Mutations in a minibinder against a 3-keto-disaccharide hydrolase domain-containing protein

The target was a 3-keto-disaccharide hydrolase domain-containing protein from Cytophagales.

Target sequence: MTLRLLPVYACWLMVTPAMAQSSAKWQSLFNGKDLSGWETYLDKPYAKDGENDKTPSIGLNNDPNHVFSVVTVDGKPALRISGETFGGINTLADYGNYHLRMEFKWGTKKWPPKLDRPRDSGLLYHSVGPHGTPMLWMESFELQVQEGDCGDYWGVMNVLADITARKTEKGAYVYDPSASIIQFQDKTPVGRSCLKNPDAEKPSGQWNVLELYCFGDTCVHVMNGKVNLVLTKTRHIVNGQVEPLTKGKLQIQSEGAEVFYRNIQLRNISQLPAELVK

Starting binder sequence: GIEERFREFVEWYSRGDREIAEFLNEKKPEIIAKLREAARLAGDNERLFRRYMKGIARDFVEEFYRLKAA

In silico complex, binder last:
């Protein structure tokens, strides 16, 4: 009685496309040691009564007071932004079609002229053009990081975006996925900002998880696991013409308050996660 | 009052820059009109008023930079 050997080839196990989906690796944009891969731009130091009218901006890659530094907070490396001087830190590389995840926590220090204001920072994305000429921030879309306003949208310079939003009785626009599509543009009655919904911000002094998904012309603001706001048709005006804006640098602002950022990770994506579009 | 809010507006958002302060003061009638509307909309809600005030400031400070670059 002859026993026939069954084919034992496992080649059918190799037909899964899971490797293609998993080919997008997390990369750390912050190495925990120094600011390699980033550049800084700082405005002139604050002074009251016009005492620094003739003082030039500190400028590119010059940070004598260590507004941007690497520190240890809660046992892990963090980017410290002192808030002392207005400015920003931005990636050298451009990014598009990505999932960004990072954590932030407010520090205790505040600086004039914002000693009596909410703590303020911000994530500016799809950043393009020069910084410091004509203005401090590069042209961009903003995921707001300010006490009480984390997750809000602001447009910086000549950008436009569409958001499903409802106008409140108080005149502000708020994200509502069931509402009509509204175009947000500076110098229009609608304007260039939209309130997050819901409020998912943790109390100051606790770590928040901030995520940003950008794919094609769609950008999603996520705070502590909750979708706060969705932009579509991200675009800007260049020489009087509207052009898509779907990639650029990441900027993080120094605006008068101490803040720590950590675990700044990015991966390329080939689609938005299905749960974000529901 | 509104004059005090305007003085605070200029102080906070010029950030000690005389050129920005001069520009904001030149635009005082327009800025005051916007601050009055912001106050009406916000009522007693200081956080909402400050959000409107920040938006107004960003609009005018960005305009300053655009004009300076031209």
């Amino acid at each position: 009685m002859t026993l026939r050997l069954l084919p034992v080839y496992a080649c059918w196990l190799m037909v899964t496309p899971a490797m293609a989906q998993s080919s997008a690796k997390w990369q750390s944009l912050f190495n925990g040691k120094d600011l390699s891969g980033w550049e800084t731009y700082l405005d002139k130091p604050y002074a009251k009564d016009g005492e620094n009218d003739k003082t030039p901006s500190i400028g590119l890659n010059n940070d004598p007071n260590h507004v941007f530094s690497v520190v240890t907070v809660d046992g892990k490396p963090a980017l410290r932004i002192s808030g002392e001087t207005f400015g920003g830190i931005n990636t050298l590389a451009d990014y598009g079609n990505y999932h960004l995840r990072m954590e932030f926590k407010w520090g205790t220090k505040k600086w004039p002229p914002k000693l009596d204001r909410p703590r303020d920072s911000g994530l500016l994305y799809h950043s393009v053009g020069p910084h410091g000429t004509p203005m401090l921030w590069m042209e961009s879309f903003e995921l707001q990081v300010q006490e009480g306003d984390c997750g809000d949208y602001w447009g910086v310079m000549n950008v436009l975006a569409d958001i499903t939003a409802r106008k409140t009785e108080k005149g502000a626009y708020v994200y509502d996925p069931s509402a009509s599509i509204i175009q947000f543009q500076d110098k229009t009655p609608v304007g260039r900002s939209c309130l997050k919904n819901p409020d998912a911000e943790k109390p100051s002094g606790q770590w928040n998880v901030l995520e940003l998904y950008c794919f094609g012309d769609t950008c999603v603001h996520v705070m502590n696991g909750k979708v706060n706001l969705v932009l579509t048709k991200t675009r800007h005006i260049v020489n009087g013409q509207v052009e898509p804006l779907t990639k650029g640098k990441l900027q993080i602002q120094s605006e008068g308050a101490e803040v720590f950022y950590r675990n700044i990770q990015l991966r390329n994506i080939s689609q938005l996660p299905a749960e974000l579009v529901k | 009052g509104i004059e005090e809010r305007f003085r605070e507006f200029v102080e906070w958002y010029s950030r000690g820059d005389r050129e920005i302060a001069e520009f904001l003061n030149e635009k005082k009638p327009e800025i005051i009109a916007k601050l009055r509307e912001a106050a009406r909309l916000a009522g007693d809600n200081e956080r909402l008023f400050r959000r409107y005030m920040k938006g107004i400031a960003r609009d005018f400070v960005e305009e300053f930079y655009r004009l300076k670059a031209a």

All structures and effects on binding were predicted by computer rather than measured.

1. Asp17Arg reversed the charge of a binder loop residue that formed a salt bridge with target Lys44. The design ranked higher than the starting binder and became the reference, the best design so far and the basis for further mutations. Arg17 still lay against Lys44, despite their like charges, but paired with target Asp43. That pairing, and a new hydrogen bond from binder Arg18 to the backbone of target Asp49, may have outweighed the repulsion.

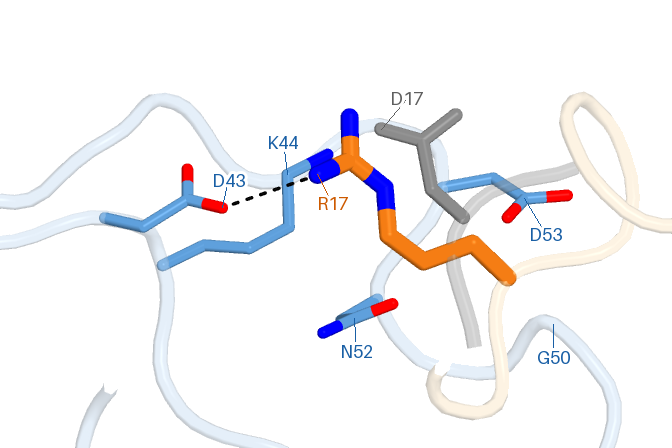
Asp17Arg, with the old side chain in gray, the new one in orange, and target residues including Asp43 and Lys44 in blue. These views use one predicted model apiece and draw its polar contacts as dashes; a bond that most other predictions lack is treated as absent in the text.

2. Tyr13Ile replaced a tyrosine in the binder's first helix that only grazed target Arg117. Predicted affinity decreased, and the reference was kept. Ile13 made no lasting contact with the target, but so little had been lost that the contacts did not readily explain the decline.

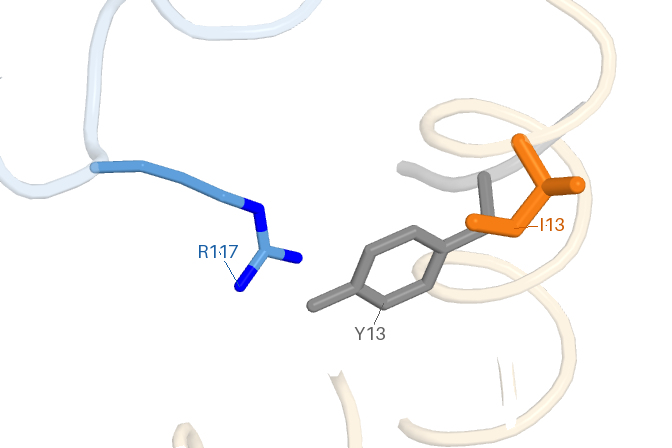
Tyr13Ile, shown with target Arg117.

3. In the binder's third helix, Lys54His changed a lysine that formed a salt bridge with target Asp120 and a hydrogen bond with Gln146. The design ranked far lower and was set aside. Its position on the target could not be modelled reliably. Histidine, shorter and mostly uncharged, was probably a poor partner for Asp120.

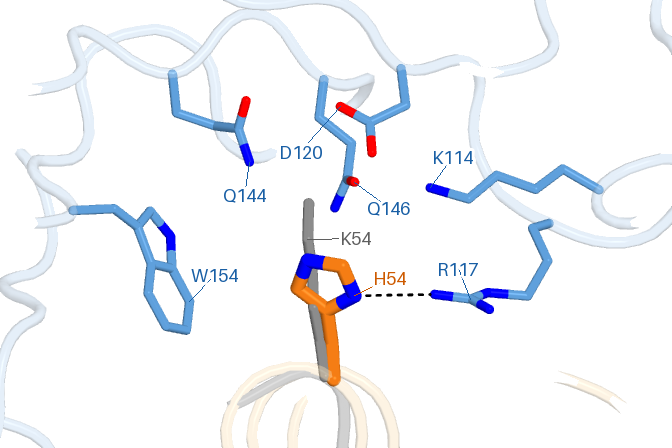
Lys54His among target residues including Asp120, Gln146 and Trp154.

4. Arg47Tyr altered another third-helix residue, which formed a salt bridge with target Asp149 and a hydrogen bond with the backbone of Gly148. This design ranked below the reference and was dropped. Tyr47 hydrogen-bonded to both partners, suggesting that a neutral donor could not make up for the positive charge beside Asp149.

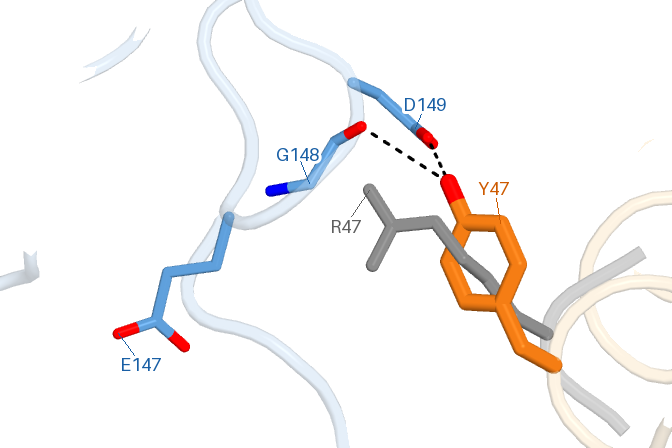
Arg47Tyr beside target Glu147, Gly148 and Asp149.

5. Leu41Trp+Arg58Asp changed two binder helices at once. Leu41, in the second, rested against target Lys170, while Arg58, in the third, paired with target Glu142, touched Trp154 and lay near Arg192. Predicted affinity fell sharply, and neither mutation was kept. No dependable model of the complex emerged. Aspartate may have been repelled by Glu142, or tryptophan may have been too bulky, but their effects could not be separated.

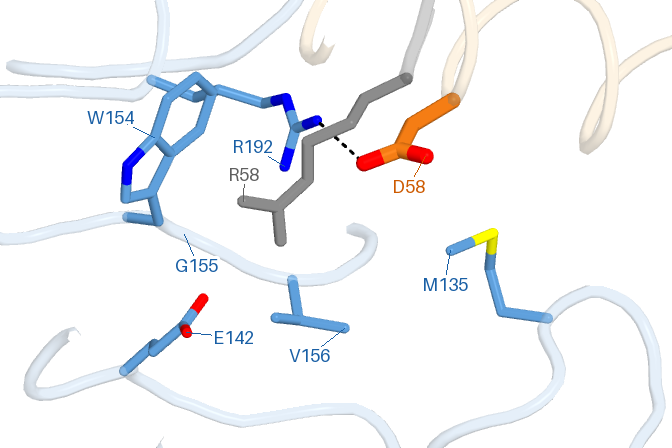
Arg58Asp with target residues including Glu142, Trp154 and Arg192.

6. Ala42Glu put an acid in the second helix, where alanine had only brushed target Lys170. The result was a lower rank, so alanine stayed. Glu42 did form a salt bridge with Lys170, but binder Leu48 lost contact with that lysine, and binder Tyr52 lost its hydrogen bond to the backbone of target Ala172. The new charge pair apparently did not repay the disturbance around it.

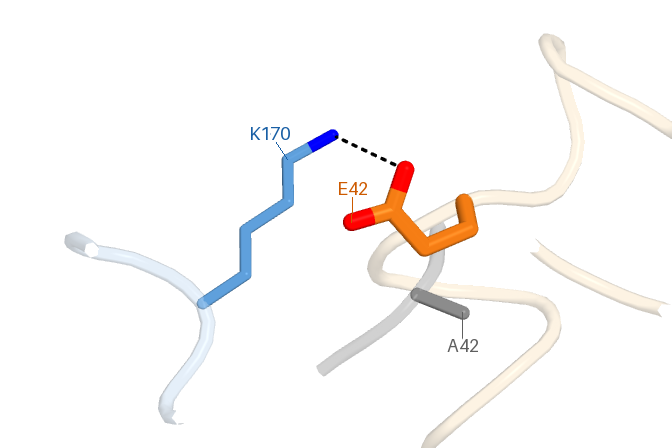
Ala42Glu next to target Lys170.

7. Arg58Tyr exchanged the arginine that paired with target Glu142, close to the positive Arg192, for a neutral aromatic residue. Predicted affinity increased, making this design the reference. Tyr58 packed against target Met135 and Arg192, and binder Lys54 settled against target Trp154. Packing and relief from charge repulsion seemed to be worth more here than the salt bridge.

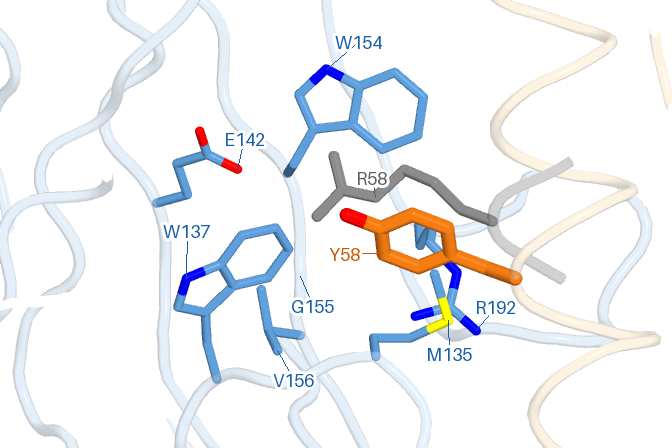
Arg58Tyr with target residues including Met135, Glu142, Trp154 and Arg192.

8. Trp12Ile shrank a first-helix side chain that lay against target Arg117. The design ranked higher and was carried forward as the reference. Ile12 touched target Pro113, as did binder Glu11, which also hydrogen-bonded to target Tyr46. Farther away, binder Asp59 gained a salt bridge with target Lys187. The smaller residue may have let the binder seat itself better, although some hydrogen bonds to the target backbone were lost.

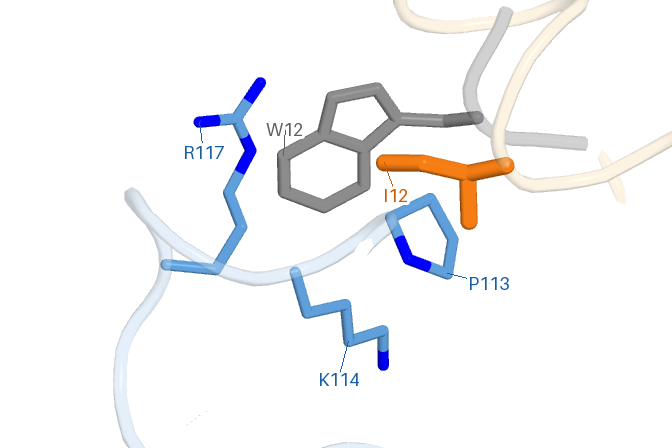
Trp12Ile near target Pro113, Lys114 and Arg117.

9. Arg17Asp+Tyr58Met restored the starting loop residue and placed a flexible, nonpolar side chain at position 58. Arg17 had contacted target Asp43, Lys44 and Ser57, and Tyr58 had packed against target Met135, Trp154 and Arg192. Together the mutations increased predicted affinity, and both entered the reference. Asp17 regained its salt bridge with Lys44, while Met58 fitted against target Trp154, Val156 and Arg192. The contacts with target Pro113 disappeared. Methionine may have followed this surface better than a rigid ring, but neither mutation was tried alone on this background, so the gain belonged to the pair.

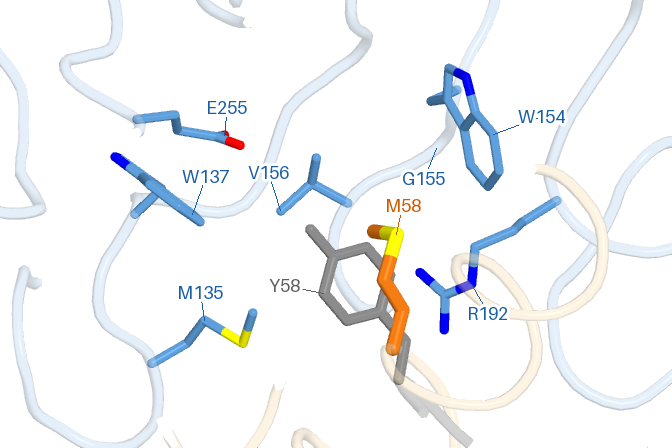
Tyr58Met with target residues including Trp154, Val156 and Arg192.

10. Lys54Met removed the charge from the lysine that paired with target Asp120 and lay along Trp154. A large decrease in predicted affinity followed, and the reference stood. Met54 preserved the packing on Trp154 but not the salt bridge. Because methionine is close to lysine in size, the missing charge was the likeliest cause.

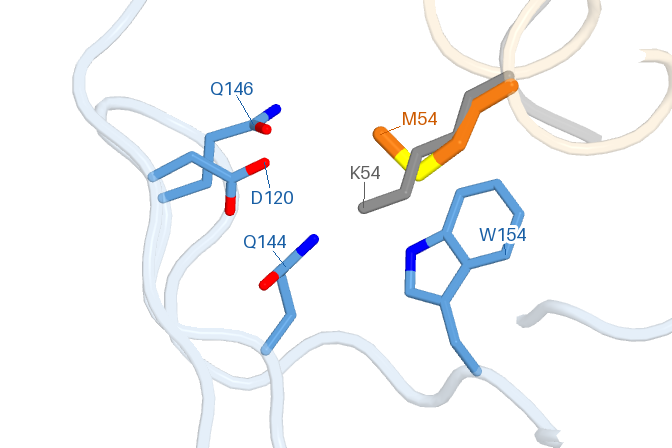
Lys54Met beside target Asp120, Gln144, Gln146 and Trp154.

11. Lys54Phe placed an aromatic ring at the same site, where lysine met target Asp120 and Trp154. The design ranked far below the reference and was discarded. Its placement was too uncertain for contacts to be read. Like histidine and methionine, phenylalanine lacked a dependable positive charge for Asp120, a plausible explanation for all three results.

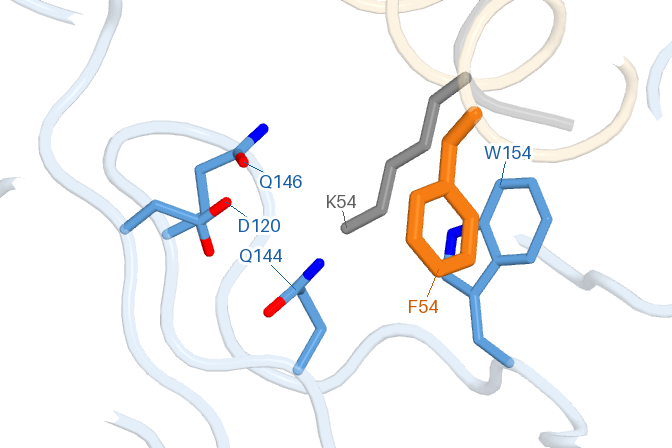
Lys54Phe shown with target Asp120, Gln144, Gln146 and Trp154.

12. Leu41Phe+Leu48Ile replaced two binder leucines that both packed against target Lys170. Predicted affinity decreased greatly, so the leucines were retained. Phe41 made only glancing contact with Lys170, and Ile48 merely skimmed target Lys170, Ala172 and Leu195. Shape appeared to matter here as well as hydrophobicity, though either mutation could have been responsible.

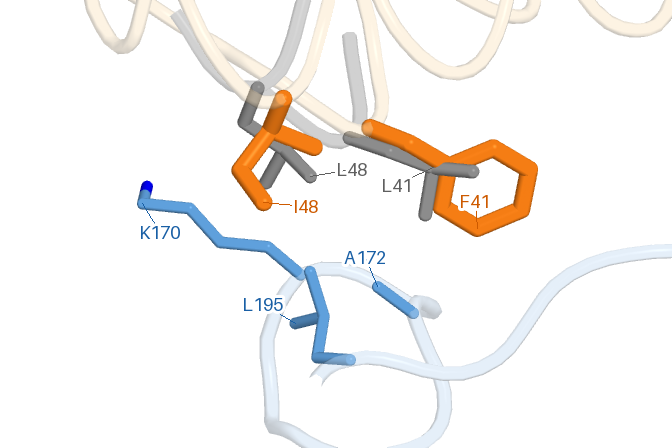
Leu41Phe+Leu48Ile around target Lys170, Ala172 and Leu195.

13. Tyr52Phe removed the hydroxyl from a third-helix tyrosine that hydrogen-bonded to the target backbone at Lys170 and Ala172. The ranking was about the same, and the reference kept its tyrosine. Phe52 rested on target Gly171, and binder Arg51 gained a hydrogen bond to target Ser193. These contacts may have compensated, or the original bonds may have offered little advantage over bonds to water.

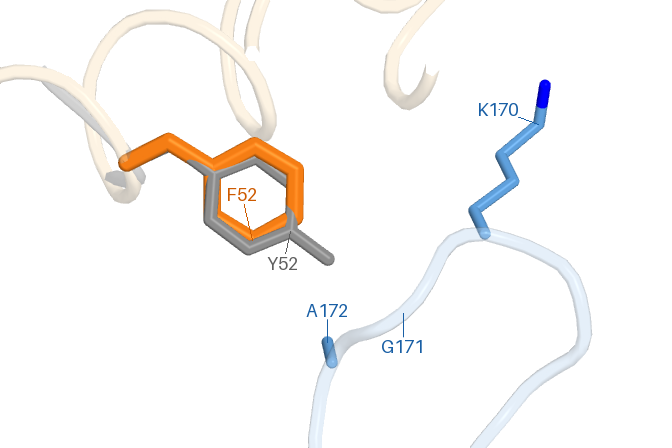
Tyr52Phe alongside target Lys170, Gly171 and Ala172.

14. Ala42Thr enlarged an alanine whose backbone, in the current reference, hydrogen-bonded to target Lys170. Predicted affinity was essentially unchanged, and the mutation was not adopted. Thr42 made the same bond, which required no particular side chain. Unlike glutamate, it seemed to fit without displacing neighboring contacts.

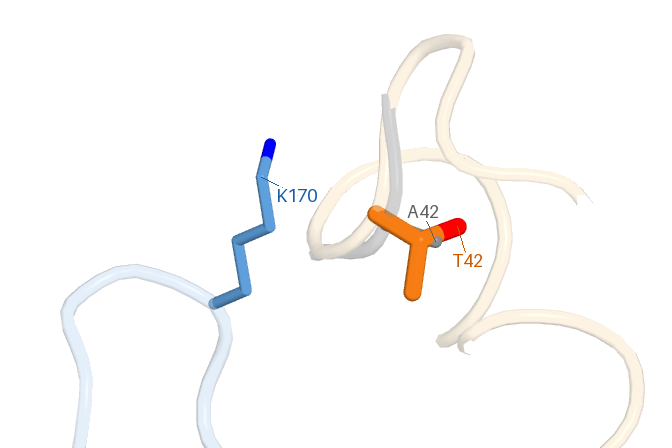
Ala42Thr next to target Lys170.

15. Arg47Leu+Met53Asn changed two third-helix residues. Arg47 engaged target Gly148 and Asp149, whereas Met53 only lightly touched target Arg117. The design ranked far lower, leaving the reference in place. Leu47 scarcely reached the arginine's partners, and Asn53 had no stable contact with the target. Loss of the Asp149 salt bridge was a likely contributor, consistent with Arg47Tyr, but asparagine could also have destabilized the helix.

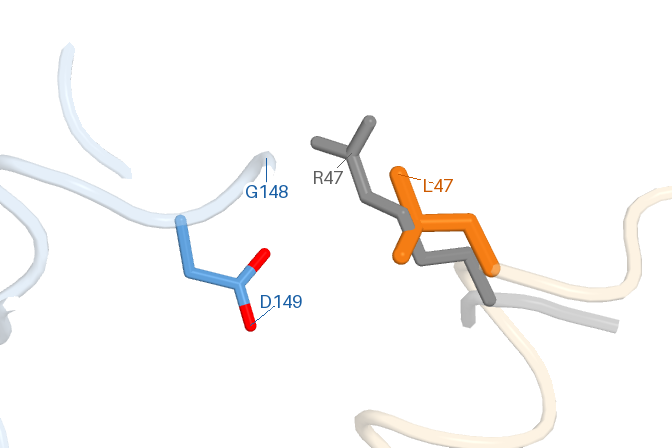
Arg47Leu beside target Gly148 and Asp149.

Design 9 was the best overall. It ranked far higher than the starting binder, and its interface was predicted with confidence. Because position 17 had returned to aspartate, it differed from the start only by Trp12Ile+Arg58Met.

Final binder sequence: GIEERFREFVEIYSRGDREIAEFLNEKKPEIIAKLREAARLAGDNERLFRRYMKGIAMDFVEEFYRLKAA

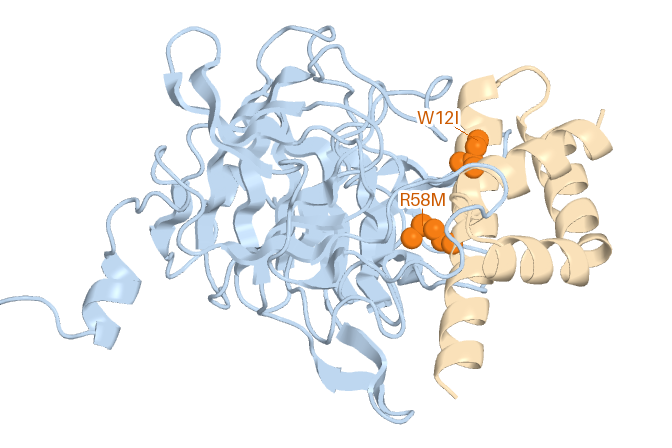
The final complex, with the target in pale blue, the binder in pale orange, and binder Ile12 and Met58 as orange spheres.

The predictions favored a binder whose third helix carried most of the interface, with long, positive side chains facing the target's aspartates. Lys54, paired with target Asp120, was the clearest requirement, followed by Arg47 at target Asp149. Position 58 did better uncharged, and the best design had methionine there against target Trp154, Val156 and Arg192. Binder Arg51 also paired with target Asp149 and Asp152, and binder Asp59 and Glu62 with target Arg192, though these positions were never varied.

Elsewhere on the binder, the predictions preferred isoleucine to tryptophan at position 12 and supported keeping Leu41 and Leu48 against target Lys170. Position 17 found a salt-bridge partner with either charge, position 42 accepted alanine or threonine, and position 52 accepted tyrosine or phenylalanine. The changes to avoid were loss of positive charge at 47 or 54, glutamate at 42, isoleucine at 13, and the combinations Leu41Phe+Leu48Ile and Leu41Trp+Arg58Asp.